# Substitutions in a minibinder against a Traorella acetyltransferase

The target was a GNAT family N-acetyltransferase from Traorella.

Target sequence: MEKRILLRNMRKEDTQDLFEIFSDPQSTKYWLGRCDTMDELKRMLKVEYFSYLKRGLSPPKVIVLDKRVIGVINFNEAFDGIGRIGFILNRLYEHHGYMKEALEMFMREGFEKLGYHRIEALVFHDNEKSARTLKSVGFSYEGTMRSYLRYQGRLIDIDLFSRLRREYDEERIVG

Starting minibinder: MDDIEKLLMELYKHRGGEHSDLIEDFITEFMFASEDEMLEVVKKGKEKLKNGKFDKDSKDYKDILKIFKELEKELKK

The predicted pose of the binder on its target:
């Protein structure tokens, strides 16, 4: 199956496409932050870049369709061989399987290159689209952490999903 | 790409000493450089290191210089 997207490091030229994502309330519905100006975006990108370097984590990758950046994916936390994946997609590019393709590529990064034995994802409980996408790439639902996150004046339930290296390896052997 | 990323992480580990400002300024300029500007930014950072008042016999200086040379090599592909 041909891949329609690629993952790469962020470049200066990407800032306009990233602004389209991070300034859009619908694309950031389940994201902890929104930028209302290009200056806020550039400041956020710099702060996060240095934060990831300080923690020994790779900066976020951009998801590219043709020449357009349509999303971002990264391991936003890691400890003791466990990586936590985060991702966001421009709402205009939903429902085409692009995030599924990006997650499949990033699972390879996490398990094979980074050597994680477990990859986790935290999903807002009402974020059914992300839950379905994670299940489609082999994540298992583990439970709901009640009132886990305070967001916009409300306490939010968070679903925990995970995938194990041994599950990933078994699928590739059968494959 | 991943090699450049690893080199940047390694460079960042040299923060906290006499090279801290040079490293932070370089990384900031590099992350906002366009693809066709990246090599020039690396060359400029290397020259600032060489022209600075740093202890050129220190292990830290030698390691940082090596990282700049490796970045240059990766970007010439």
């Amino acid at each position: 199956m041909e891949k329609r997207i690629l993952l790469r490091n962020m470049r200066k030229e990407d800032t306009q496409d990233l602004f389209e994502i991070f300034s859009d309330p619908q694309s950031t519905k389940y994201w902890l932050g929104r930028c209302d100006t290009m200056d806020e975006l550039k400041r956020m990108l710099k702060v996060e870049y240095f934060s990831y370097l300080k923690r020994g984590l790779s900066p976020p990758k951009v998801i590219v369709l043709d020449k357009r950046v349509i999303g971002v994916i990264n391991f936003n936390e890691a400890f003791d061989g466990i990586g936590r994946i985060g991702f966001i997609l421009n709402r205009l590019y939903e429902h085409h399987g692009y995030m599924k393709e990006a997650l499949e590529m990033f699972m390879r990064e996490g398990f094979e290159k980074l050597g994680y034995h477990r990859i986790e994802a935290l999903v807002f409980h009402d974020n059914e689209k992300s839950a379905r996408t994670l299940k489609s790439v082999g994540f298992s639902y583990e439970g709901t952490m009640r009132s886990y996150l305070r967001y916009q004046g409300r306490l939010i339930d968070i679903d925990l999903f995970s995938r194990l290296r041994r599950e990933y390896d078994e699928e590739r052997i059968v494959g | 790409m991943d090699d450049i990323e690893k080199l940047l992480m390694e460079l960042y580990k040299h923060r906290g000493g006499e090279h801290s400002d040079l490293i932070e300024d370089f990384i900031t300029e590099f992350m906002f450089a366009s693809e066709d500007e990246m090599l020039e930014v690396v060359k400029k950072g290397k020259e600032k290191l060489k022209n600075g008042k740093f202890d050129k016999d220190s292990k830290d200086y030698k390691d940082i210089l090596k990282i700049f040379k490796e970045l240059e090599k990766e970007l010439k592909k």

Nothing here was measured: all structures and binding effects are computational predictions.

1. M1N+M31W was predicted to disfavor binding relative to the starting design, which remained the template. Binder M1 had no stable contact, whereas M31, on helix 2, lay against target L45, K46 and Y49. A rigid indole may have fitted there less well than flexible methionine, but the variant could not be placed reliably and the substitutions were not separated.

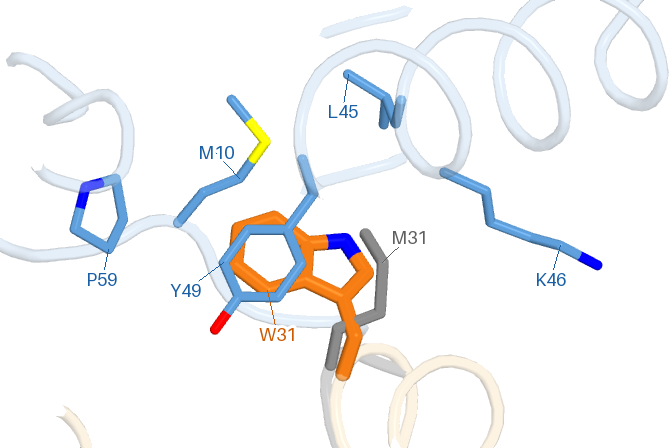
M31W near target L45, K46 and Y49, with the old side chain gray, the new one orange and target residues blue. These views use one predicted model apiece and draw its polar contacts as dashes; only those that persist from model to model count as bonds in the text.

2. Predicted binding after I27Y+M31Q was worse than that of the template. Binder I27, a helical turn from M31, had nestled against target Y49, F50 and L53. No dependable complex emerged, but both substitutions brought polar groups to a largely greasy surface, where burying them would probably be costly.

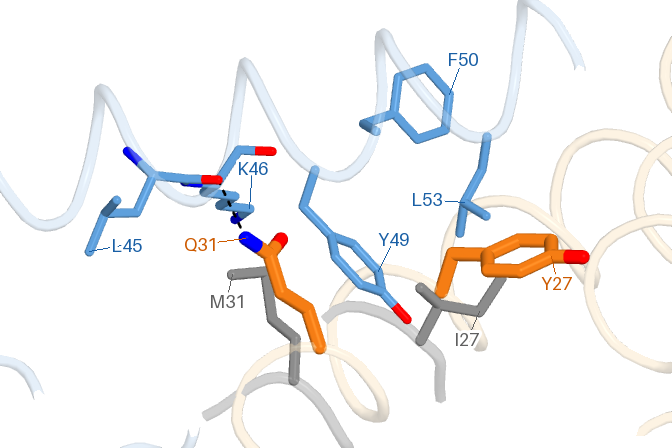
I27Y+M31Q with target L45, K46, Y49, F50 and L53.

3. The D2Q+A33Y variant was computed to bind more weakly than the template. Both positions lay in binder loops, where D2 had no lasting contact and A33 only grazed target K12. Those contacts did not explain the loss, and the variant's placement was uncertain.

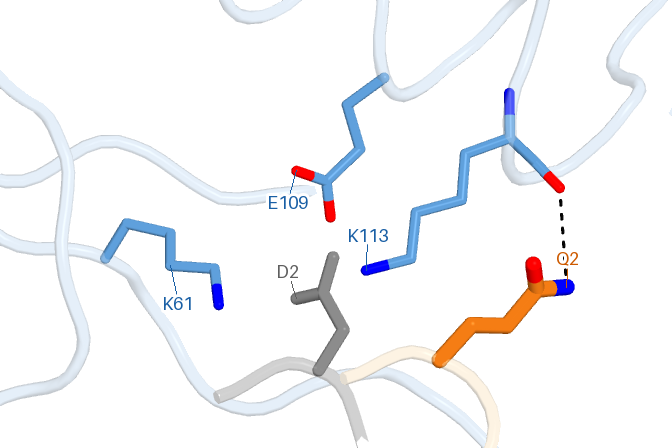
D2Q with target K61, E109 and K113.

4. S34I+E37F was expected to weaken binding. Binder S34, in a loop, had brushed target K12 and E13, while E37, on helix 3, formed a salt bridge with K12. Phenylalanine could not supply that charge, and both new side chains were hydrophobic beside a charged surface. Either might have mattered; the new arrangement was unresolved.

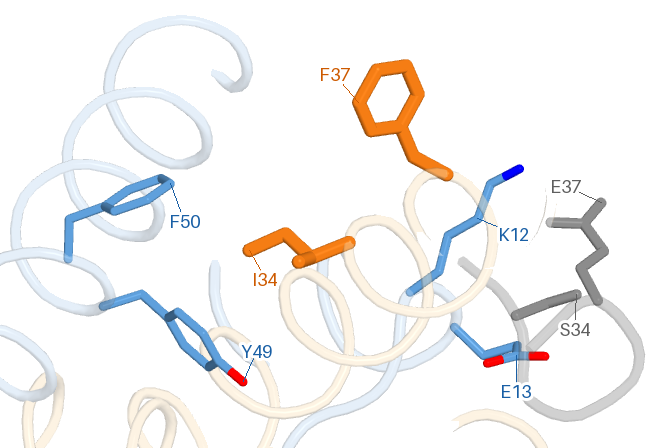
S34I+E37F laid onto the template's pose, near target K12 and E13.

5. D2E+M9R had a roughly neutral predicted influence on binding, and the template was kept. D2E preserved the charge at a position without steady contacts. Binder M9, on helix 1, had rested on target loop residues G56 and L57. Arginine's aliphatic stem might have stood in for methionine, although the model was too uncertain to show this.

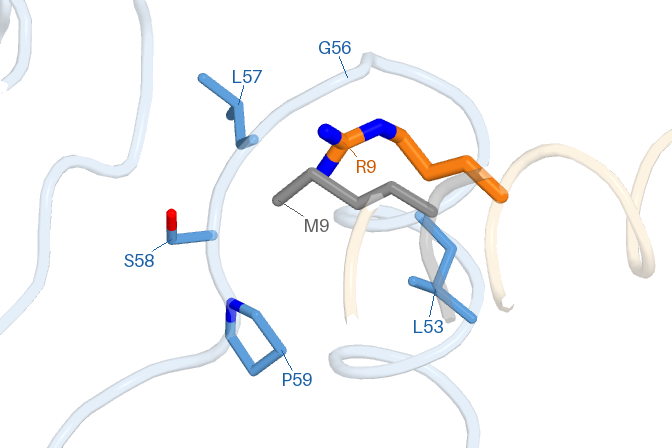
M9R with target L53, G56 and L57.

6. Modelled binding after F32I+E35L fell below the template's. Binder F32, on helix 2, had leaned on target K42, and E35, on helix 3, had paired with target R11. The substitutions removed an aromatic face and a salt-bridging carboxylate together, and without a trustworthy structure I could not apportion the loss.

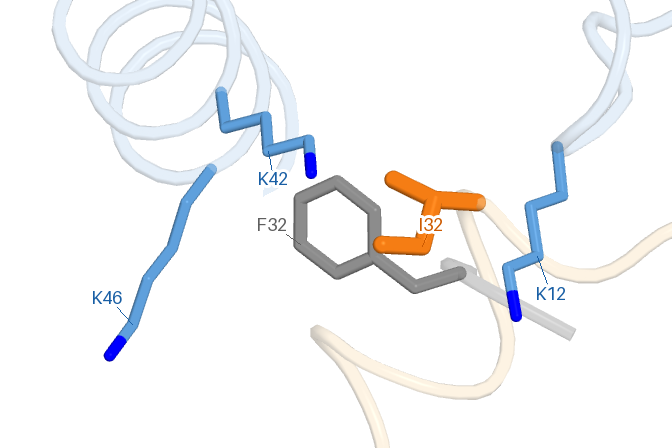
F32I with target K12, K42 and K46.

7. Against the template, E5I+E24L came out as the weaker predicted binder. Binder E5, on helix 1, had hydrogen-bonded to target S58, touched P59 and formed a salt bridge with K61; E24, on helix 2, lay against target F50. No reliable pose was found, but isoleucine could make neither of E5's polar interactions, a plausible cost.

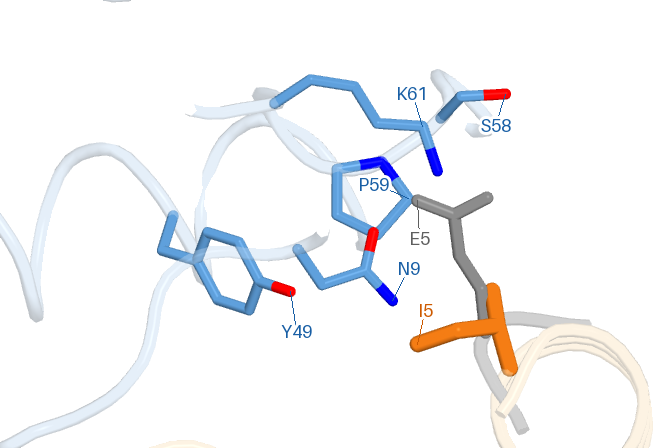
E5I with target S58, P59 and K61.

8. M1Y+M9W was expected to reduce binding. With binder M1 making no persistent contact, the likelier cause was tryptophan crowding target G56 and L57, where M9 had sat. That remained an inference, since the substitutions came together and the complex was poorly defined.

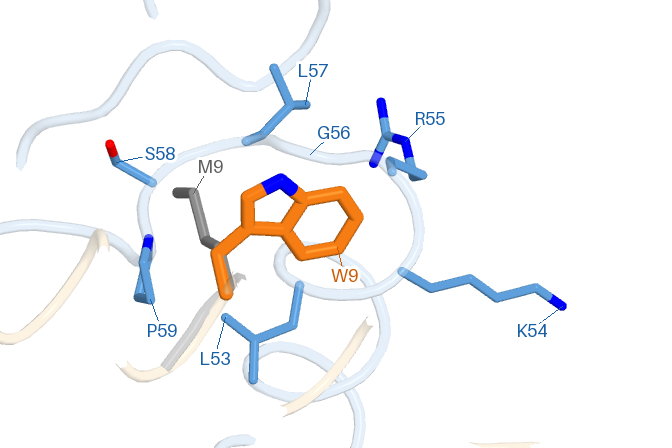
M9W laid onto the template's pose, near target L53, G56 and L57.

9. I27G was calculated to disfavor binding. It deleted the binder side chain that had covered target Y49, F50 and L53. The variant had no well-determined position, but glycine would be expected both to leave that patch bare and to loosen helix 2.

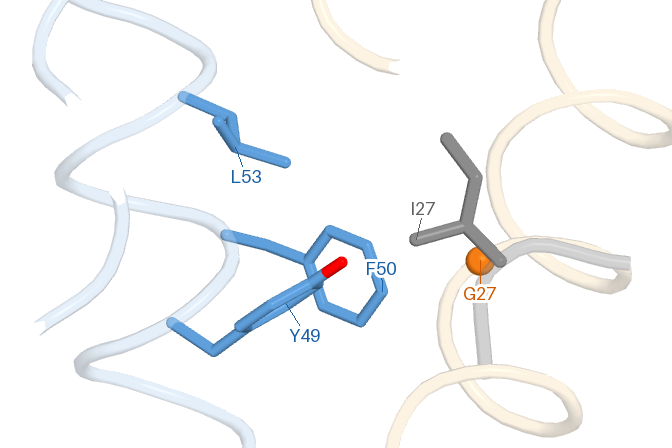
I27G with target Y49, F50 and L53.

10. Predicted binding after M9I was better than the template's, and this design became the new template. Methionine had touched target G56 and L57; isoleucine kept G56 and exchanged L57 for L53. The compact, branched side chain thus joined the hydrophobic patch used by binder I27, which probably accounted for the gain.

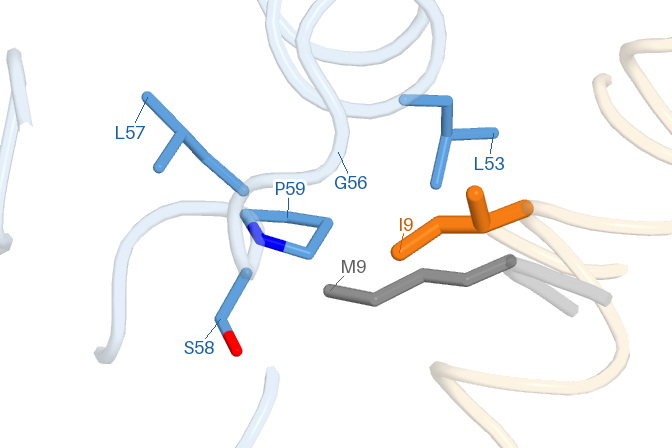
M9I with target L53, G56 and L57.

11. The M31F variant was computed to bind less tightly than the new template. Its contacts could not be established, whereas methionine had fitted against target L45, K46 and Y49. Hydrophobicity alone was evidently insufficient; a slender, flexible chain seemed to suit this site better than a ring.

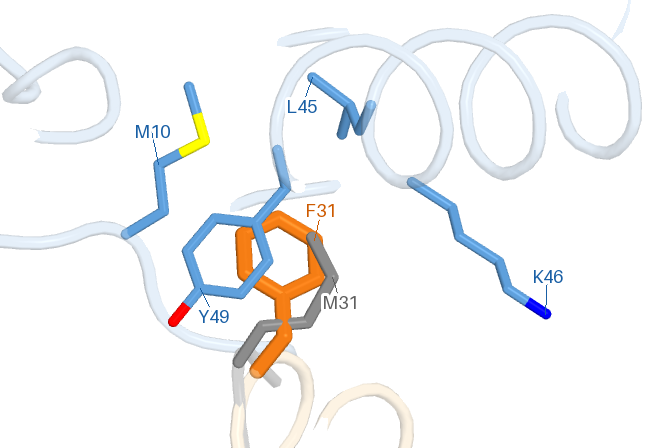
M31F with target L45, K46 and Y49.

12. Y12K was expected to weaken binding greatly. Binder Y12, on helix 1, had spread across target F50, L53 and K54. No credible complex was obtained, but lysine gave up the broad aromatic surface and presumably brought a positive charge near target K54.

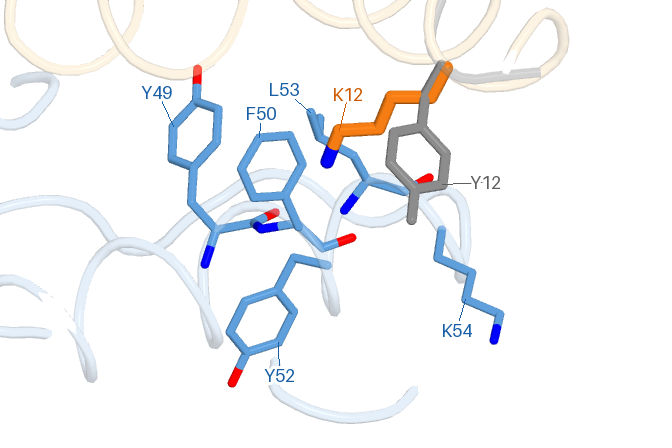
Y12K laid onto the template's pose, near target F50, L53 and K54.

13. I27W strongly disfavored binding in the predictions. Tryptophan could not be located with confidence where isoleucine had met target Y49, F50 and L53. Together with the glycine and tyrosine designs, this suggested a snug site for a medium-sized aliphatic residue.

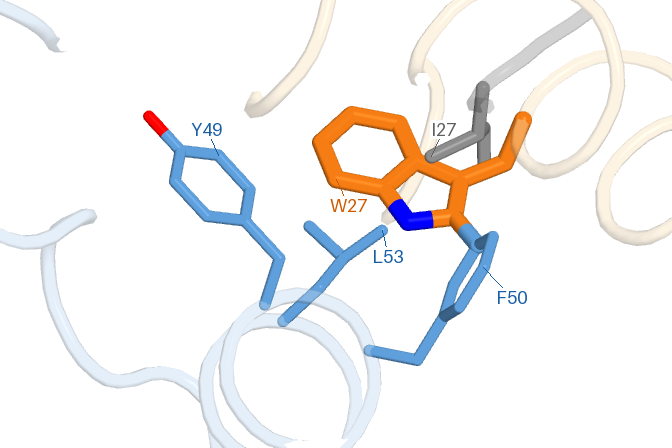
I27W with target Y49, F50 and L53.

14. Modelled binding after F32Y was poorer than the template's. In this template, binder F32 contacted target K12, T15 and L45 and made a backbone-to-backbone hydrogen bond with K12. The added hydroxyl may have lacked room or a partner, though the variant's structure was too doubtful to tell.

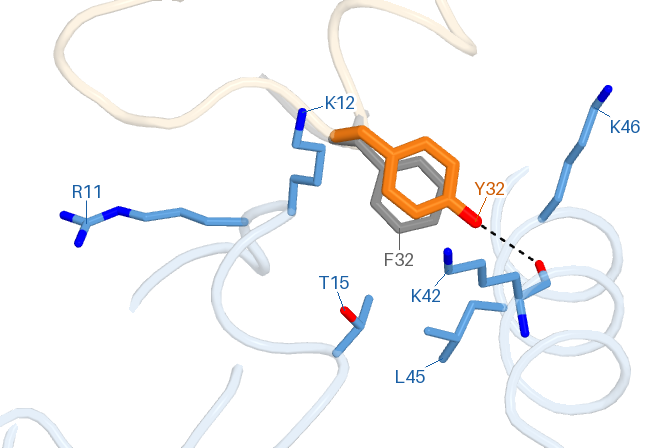
F32Y with target K12, T15 and L45.

15. The R15L+L22V variant was predicted to bind far more tightly and became the template. Binder R15, in a loop, had made no steady contact, whereas leucine reached target F50. Position 22, on helix 2, had no stable contact before or after. Binder E24 gained contact with target F50 and K46, including a salt bridge to K46, while binder E35 lost its bridge to target R11. Covering F50 with leucine was an appealing explanation, but valine might have helped by adjusting the binder's fold, and neither was tested alone.

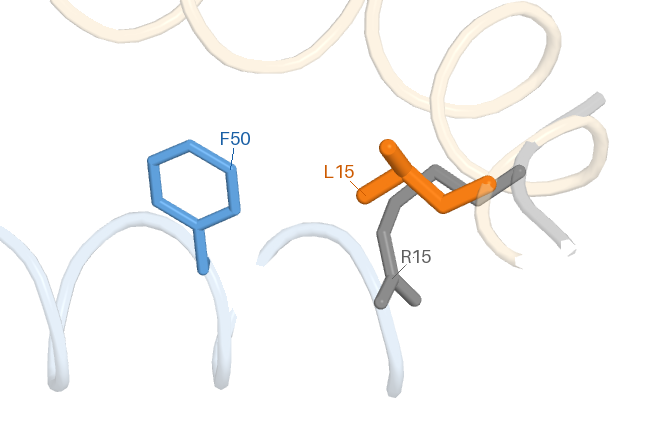
R15L with target F50.

16. M31F+F32M was expected to weaken binding. Binder F31 retained methionine's contacts with target L45, K46 and Y49. Binder M32 kept the contact and backbone hydrogen bond with target K12, but touched R11 in place of M10 and L45. Binder E24 lost its salt bridge to target K46, and binder S34 its contact with target R11. Since M31F had already fared worse alone, the loss could not be assigned to F32M.

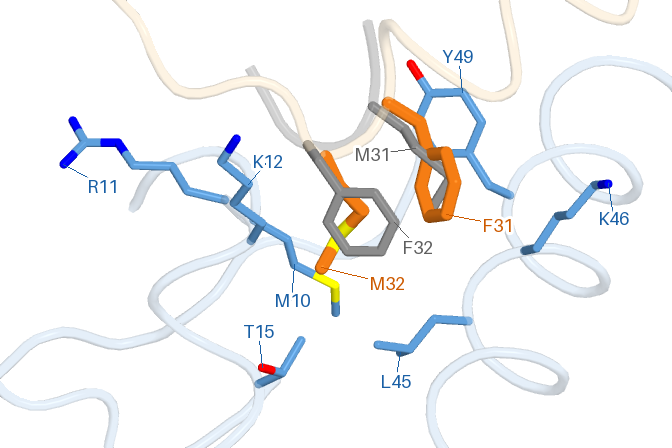
M31F+F32M with target M10, R11, K12, L45, K46 and Y49.

The best design overall was design 15, carrying M9I+R15L+L22V. It had a confidently modelled interface and far better predicted binding than the start.

Final sequence: MDDIEKLLIELYKHLGGEHSDVIEDFITEFMFASEDEMLEVVKKGKEKLKNGKFDKDSKDYKDILKIFKELEKELKK

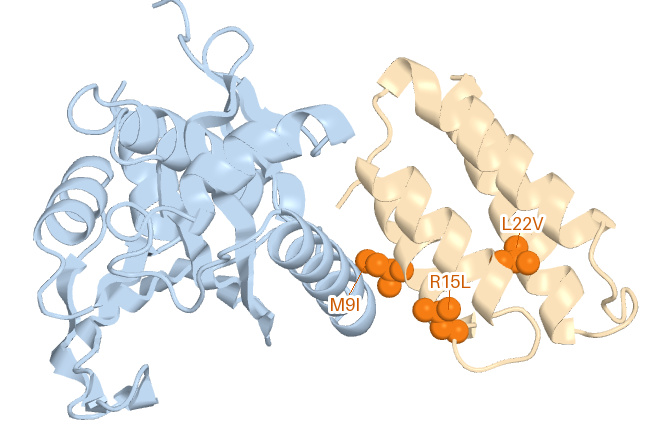
The final complex, with the target pale blue, the binder pale orange and the substituted side chains as orange spheres.

The predictions favored close hydrophobic coverage of the target helix bearing L45, Y49, F50 and L53. On the binder, that meant compact aliphatic side chains at 9 and 27, tyrosine at 12 and flexible methionine at 31, with L8 also against target L53. Leucine at 15, accompanied by valine at 22, extended the coverage of target F50. Phenylalanine at 32 was preferred beside target M10, K12 and L45.

Around that core, the favored design kept binder glutamates at 5, facing target S58 and K61, and at 24, facing target K46, although they were only replaced together. The clearest things to avoid were lysine at binder position 12 and tryptophan at 27, followed by glycine at 27, aromatic rings at 31 and tyrosine at 32. Designs that traded interface glutamates for hydrophobic residues also had weaker predicted binding.